The target is a PerC family transcriptional regulator from Enterobacteriaceae.

Target sequence: MVDKFERQKAVAHYLLENPQACPAQISEALCLTDRATRYVIGVMTESGMIIRTRNAIDGRIHNFVVSDWYADELVNGPAPEPTERGQLRQLQATATQLEKRGLWRRAATVWAELSRLQKTVTGVALIASQRNRCVRRARA

Starting minibinder: SRFSRREAAQILAEFGESPAVRRELRRLLASGMSTAEFPRALMDLMKRHGTDVRYIARRWLRIMNA

Structure prediction before any mutation:
Amino acid sequence: MVDKFERQKAVAHYLLENPQACPAQISEALCLTDRATRYVIGVMTESGMIIRTRNAIDGRIHNFVVSDWYADELVNGPAPEPTERGQLRQLQATATQLEKRGLWRRAATVWAELSRLQKTVTGVALIASQRNRCVRRARA
Amino acid sequence: SRFSRREAAQILAEFGESPAVRRELRRLLASGMSTAEFPRALMDLMKRHGTDVRYIARRWLRIMNA
């Protein structure tokens, strides 16, 4: 997940320091192949992160700048938002990691938090069984 | 490029906080606007309705990179 955006951020940071750069300049600076550069620039242009313009001297050359909204996000963006789905995955991963380390009381606390976030009776019951298993293991 | 039915549904689910916002979003999605143009218009729309704009960019990018 995180690696998916690293190349996009690197391109954007380069363009913030070097506005109106062309694909060849981006490729050279980031050590990318021409194909990789075209792909990432294409995705970023399609999403509106960067703006493609024509070079003033040679109209066959495309230049790129970071869009205002994305520049603001890179510079002033808030801390990552806790999405409900992302929060659930993080809590589940945390609980599993604590179990692998044998930290059963701490794992039970995380399962209890996960249980409070469930929206269905079945979900609550499934998560509660995990918490109860950890409580039993902590007593051993 | 044009929004697929799936993309339009995702955008309405993600950003359609009220009936008024949903109506405006549907108009925007039907306007023929490109995906490159949409995020600026989306932010302007959300600002006009006084909604929290702090995470709009990241939520948009999750949709486009999904």

All structures and outcomes here are computed predictions, and none is a measurement of binding.

## Step 1: A57G/L61A

In binder helix 4, Ala57 rests on target Trp69 and Glu73, and Leu61 on target Met49, Trp69 and Tyr70. With A57G/L61A, computed binding goes down sharply. The model cannot place the variant reliably, plausibly because too much nonpolar contact around Trp69 is removed.

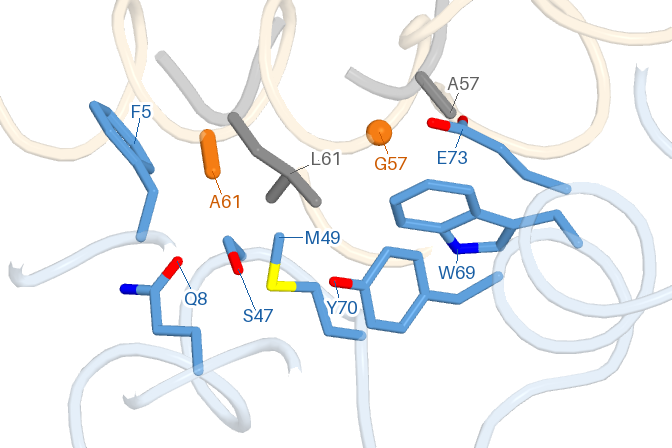
A57G/L61A near target Met49, Trp69, Tyr70 and Glu73, with old side chains gray, new ones orange and target residues blue. Dashes in these pictures mark polar contacts in a single prediction; the discussion ignores those that don't recur across predictions.

## Step 2: T35A/D52Y

T35A/D52Y alters two binder loop residues: Thr35 hydrogen-bonds to the backbone of target Glu46, while Asp52 has no lasting target contact. The modelled interface deteriorates, and the binder's position becomes uncertain. Loss of the threonine hydroxyl may contribute.

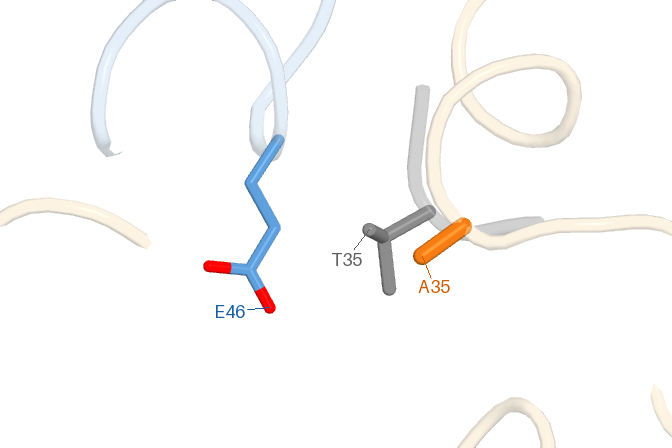
T35A beside target Glu46, overlaid on the earlier pose.

## Step 3: T51E/W60Y

Binder Thr51 makes no steady target contact, whereas Trp60 lies against target Trp69 and hydrogen-bonds to the backbone of target Ser47. T51E/W60Y is predicted to bind far more tightly and becomes the best design so far.

Tyr60, also an aromatic hydrogen-bond donor, keeps both interactions, and Glu51 remains free of the target. Binder Thr35 gains contact with target Ser47 and a hydrogen bond to the Gly48 backbone, and binder Ser1 reaches target Glu46. Binder Ala36, Arg40 and Met43 release target Glu46, Asp68 and Trp69, respectively. The binder may seat better overall, but neither substitution can be credited alone.

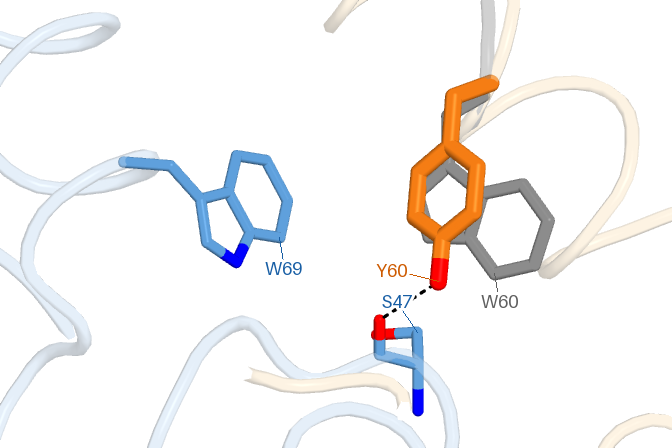
W60Y with target Ser47 and Trp69.

## Step 4: A36F/P39I

Binder Ala36 now touches target Ile51 and forms a backbone hydrogen bond to target Trp69, on which binder Pro39 also rests. A36F/P39I is far inferior by the score and yields no dependable complex. The larger side chains may not fit here.

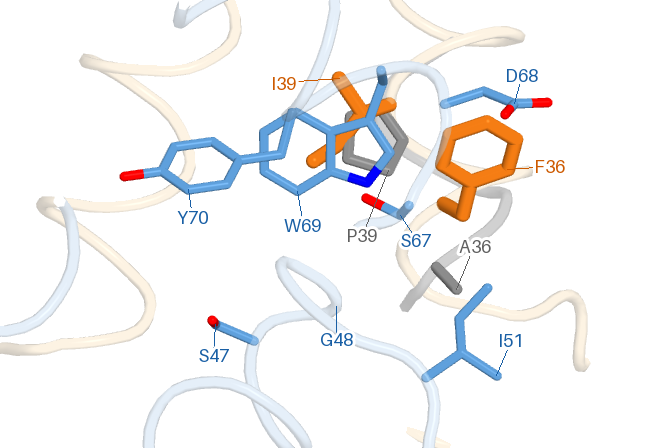
A36F/P39I near target Ile51 and Trp69, overlaid on the earlier pose.

## Step 5: D52Y/N65Q

D52Y/N65Q replaces the binder's noncontacting Asp52 and its Asn65, which touches target Phe5 and hydrogen-bonds to target Gln8. By the model, the variant is much less likely to bind, and its placement is unreliable. D52Y, shared with step 2, is a possible cause.

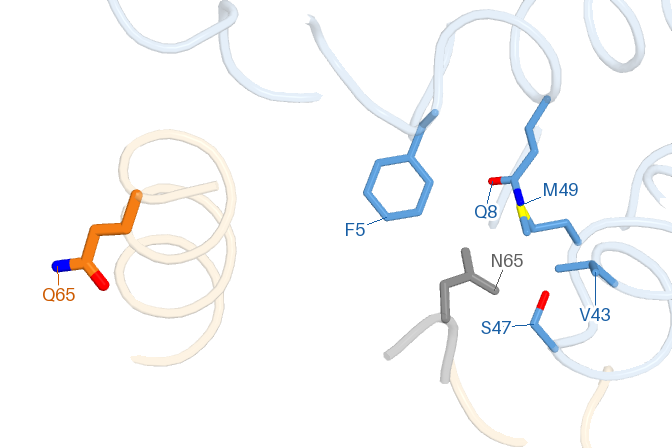
N65Q near target Phe5 and Gln8, overlaid on the earlier pose.

## Step 6: R40T/N65I

Binder Arg40, in helix 3, lies on target Trp69 and forms a salt bridge with target Asp72. R40T/N65I changes it along with Asn65, the partner of target Gln8. Computed binding drops steeply.

Thr40 only grazes Trp69, and Ile65 meets target Phe5 and Met49 without a hydrogen bond. Binder Thr35 also loses contacts, although binder Ser1 gains a hydrogen bond to target Glu46. The new contacts probably cannot make up for the lost polar pairings.

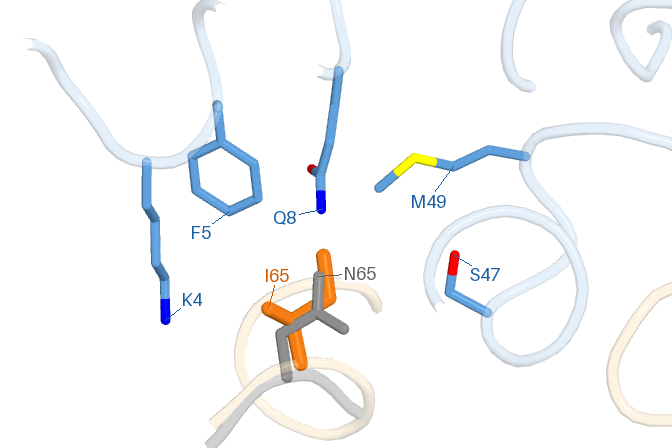
N65I near target Phe5, Gln8 and Met49, with the old binder overlaid on the new pose.

## Step 7: D52Y/A57G

D52Y/A57G changes binder Asp52 and removes the Ala57 methyl group that meets target Trp69 and Glu73. The modelled interface deteriorates greatly, leaving no trustworthy arrangement. D52Y again comes under suspicion, though direct contacts do not explain why it would matter.

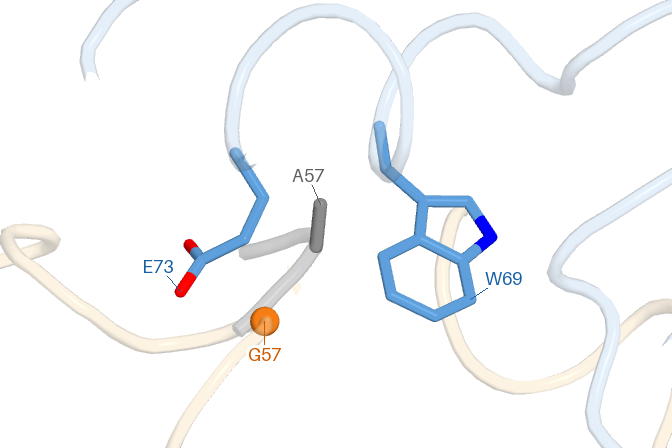
A57G beside target Trp69 and Glu73.

## Step 8: A57G/L61A

A57G/L61A returns, now on the T51E/W60Y background. Binder Ala57 touches target Trp69 and Glu73, and Leu61 sits among target Phe5, Met49, Trp69 and Tyr70. The variant is predicted to bind far more weakly and has no clear placement. Alanine is probably too short to fill the leucine's hydrophobic site.

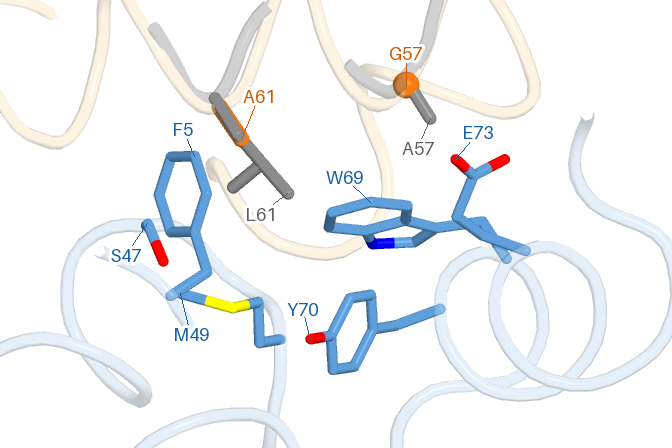
A57G/L61A near target Phe5, Met49, Trp69 and Glu73, overlaid on the earlier pose.

## Step 9: P39F/N65Q

P39F/N65Q enlarges binder Pro39, which rests on target Trp69, and binder Asn65, which meets target Phe5 and Gln8. By the score, the result is far inferior, and no convincing complex emerges. Together with step 4, this suggests limited room at position 39, though neither step isolates it.

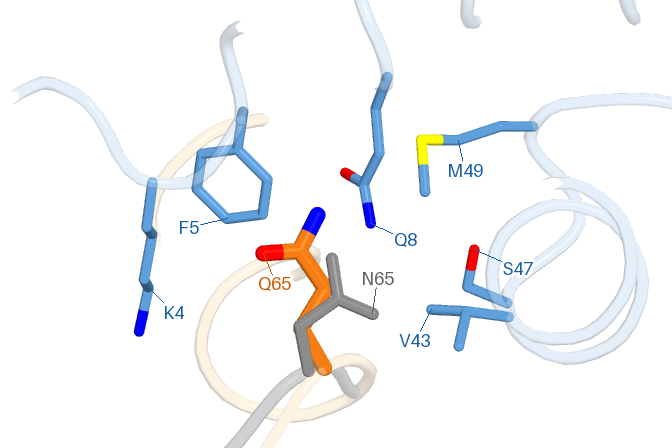
N65Q near target Lys4, Phe5 and Gln8, overlaid on the earlier pose.

## Step 10: T35A/D52Y

T35A/D52Y is repeated with binder Thr35 now touching target Glu46 and Ser47 and hydrogen-bonding to the Glu46 and Gly48 backbones. Computed binding falls a long way, and the model cannot settle on a position. Alanine's side chain cannot form these bonds, but D52Y may equally be responsible.

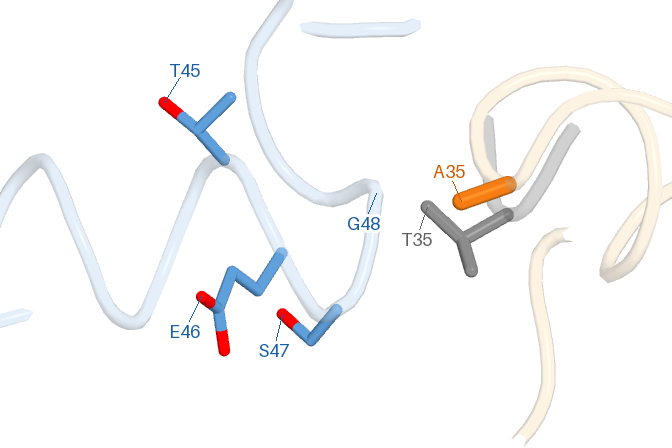
T35A beside target Glu46, Ser47 and Gly48, overlaid on the earlier pose.

## Step 11: R40Q/N65Q

R40Q/N65Q neutralizes binder Arg40, the partner of target Trp69 and Asp72, and lengthens Asn65 beside target Phe5 and Gln8. The model rates binding as much less likely.

Gln65 keeps the asparagine's contacts and adds a backbone hydrogen bond to target Lys4. Gln40 hardly reaches Trp69 and forms no salt bridge, while binder Ser1 and Thr35 lose packing around target Glu46. As in step 6, loss of the long, positive arginine is a likely cause.

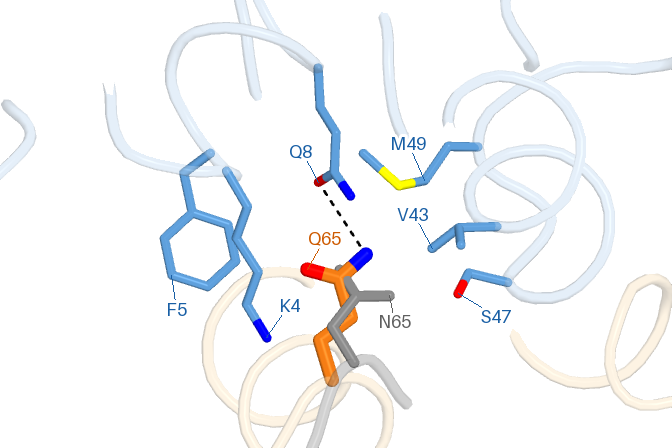
N65Q with target Lys4, Phe5 and Gln8.

## Step 12: E51G/L61V

E51G/L61V removes the noncontacting side chain of binder Glu51 and shortens Leu61, which lies among target Phe5, Met49, Trp69 and Tyr70. Predicted binding is much weaker, with no reliable placement. Valine's shorter reach and poorer helix propensity could contribute, as could a more flexible loop.

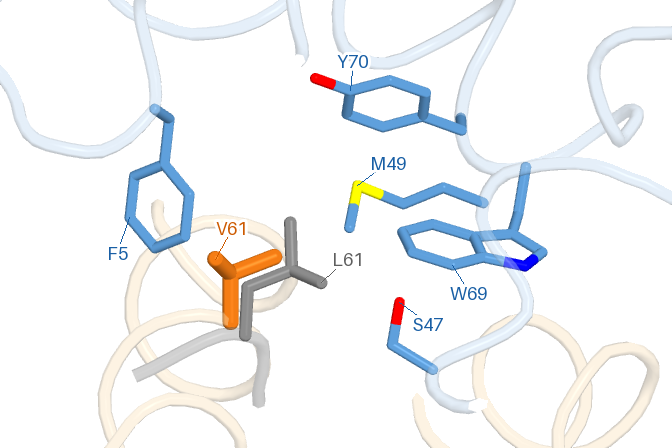
L61V near target Phe5, Met49, Trp69 and Tyr70, overlaid on the earlier pose.

## Step 13: A57G/N65Q

A57G/N65Q trims binder Ala57, against target Trp69 and Glu73, and extends binder Asn65, against target Phe5 and Gln8. The modelled interface improves, and this becomes the best design so far.

Gly57 only brushes its former partners. Gln65 hydrogen-bonds to target Gln8 and Ser47, touches target Val43 and makes a backbone hydrogen bond to target Lys4. Binder Ser1, Thr35 and Ala36 give up some contact. The longer amide's reach may outweigh these losses, though its effect is not isolated. The earlier declines involving either substitution therefore probably owe more to the accompanying changes.

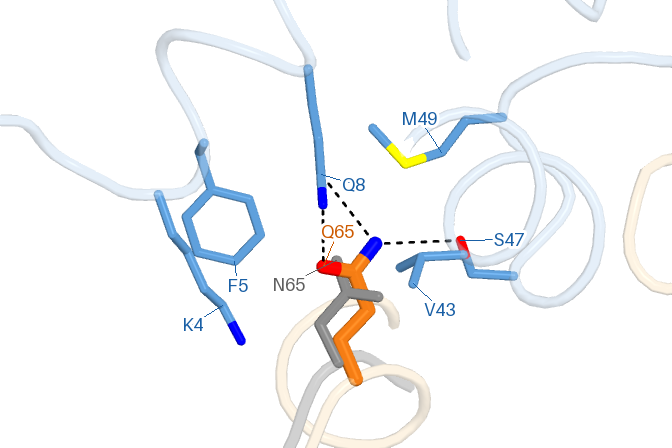
N65Q with target Lys4, Gln8, Val43 and Ser47.

## Step 14: Y60F/L61A

Binder Tyr60 bonds to the target Ser47 backbone and lies on target Trp69, while Leu61 touches target Met49 and Trp69. Y60F/L61A sends computed binding sharply down.

Phe60 retains Trp69 but lacks the hydrogen bond, and Ala61 scarcely meets the target. Binder Arg40 loses target Trp69 and Asp72, although binder Thr35, Ala36 and Arg58 gain polar contacts. The missing hydroxyl and the underfilled hydrophobic site may both matter.

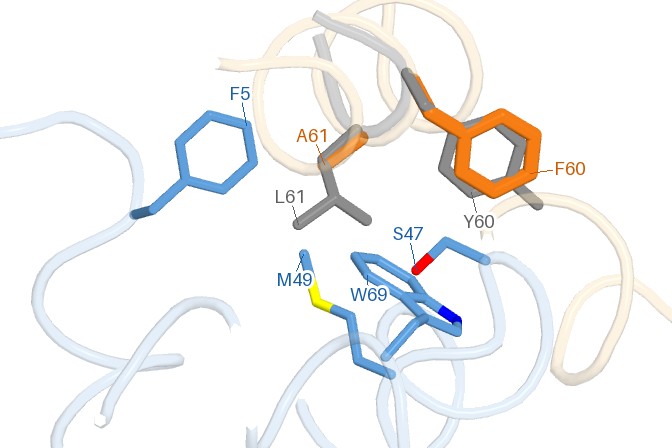
Y60F/L61A near target Ser47, Met49 and Trp69, with the old binder overlaid on the new pose.

## Step 15: R27A/Y60F

R27A/Y60F changes binder Arg27, a helix 2 residue without steady target contact, and Tyr60, which links target Ser47 and Trp69. The variant is inferior by the score. Phe60 again keeps Trp69 and loses the Ser47 bond, and binder Arg40 leaves Trp69. The hydroxyl appears useful, although an indirect effect of R27A is possible.

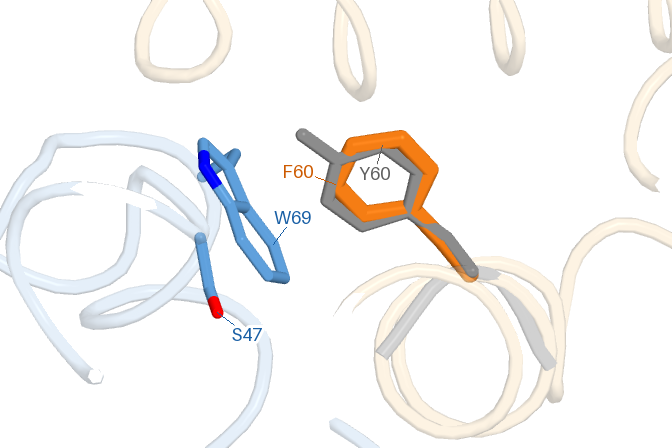
Y60F with target Ser47 and Trp69.

## Step 16: L61V/M64A

L61V/M64A shortens binder Leu61, on target Met49 and Trp69, and binder Met64, on target Ser47. The modelled interface deteriorates severely.

Both new residues keep those partners, and Val61 also touches target Phe5, but the binder shifts. Its Thr35, Ala36 and Arg40 lose target Gly48, Ile51 and Asp72, respectively, while its Arg58 gains a salt bridge with target Glu73. The shorter side chains may maintain contact at the expense of the rest of the interface.

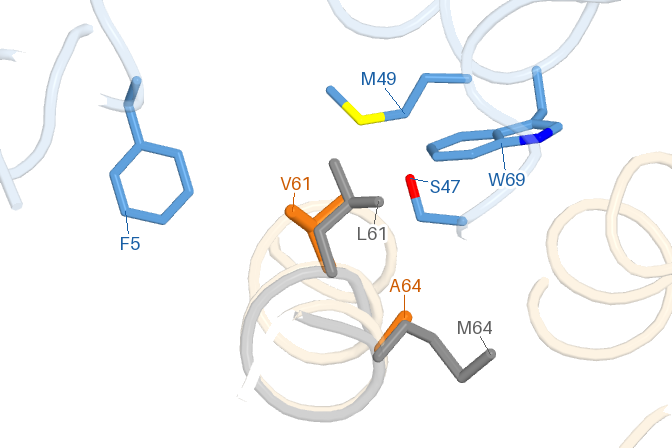
L61V/M64A near target Ser47, Met49 and Trp69, with the old binder overlaid on the new pose.

## Final design

The overall best comes from step 13. It carries T51E/A57G/W60Y/N65Q and is predicted to bind far more tightly than the starting design, with a confidently modelled interface.

Final sequence: SRFSRREAAQILAEFGESPAVRRELRRLLASGMSTAEFPRALMDLMKRHGEDVRYIGRRYLRIMQA

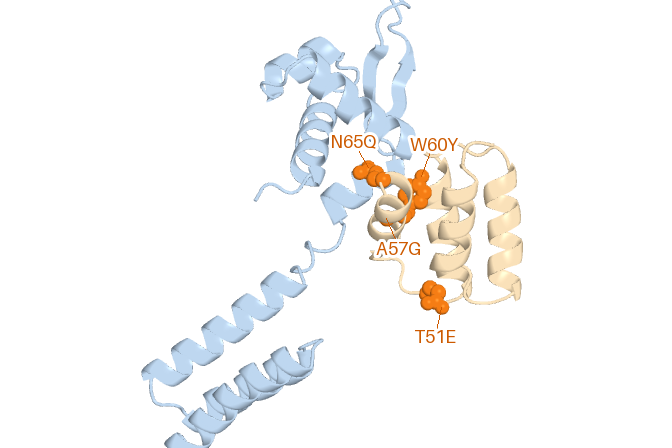
The final complex, with the target pale blue, the binder pale orange and side chains that differ from the start as orange spheres.

## What the predictions favor

The predictions favor a binder that covers target Trp69 and Met49 with nonpolar groups and hydrogen-bonds to the target backbone from Glu46 to Gly48. Because all substitutions come in pairs, preferences at single positions are inferences.

Binder helix 4 carries much of the interface. It does best with tyrosine at 60 for its ring and hydroxyl, full-sized hydrophobic side chains such as Leu61 and Met64, and a long amide at 65 to reach target Gln8 and Ser47. Glycine is tolerated at 57. Binder Tyr55 and Arg58, never varied, engage the target loop at Pro78 and Ala79. Elsewhere on the binder, the model favors a hydroxyl at 35, compact residues at 36 and 39, and arginine at 40 to span target Trp69 and Asp72. Binder Glu51 is retained, though contacts do not explain its role.

The predictions argue against shortening binder Leu61, removing the Tyr60 hydroxyl, neutralizing Arg40, adding bulk at 36 or 39, and placing tyrosine at 52.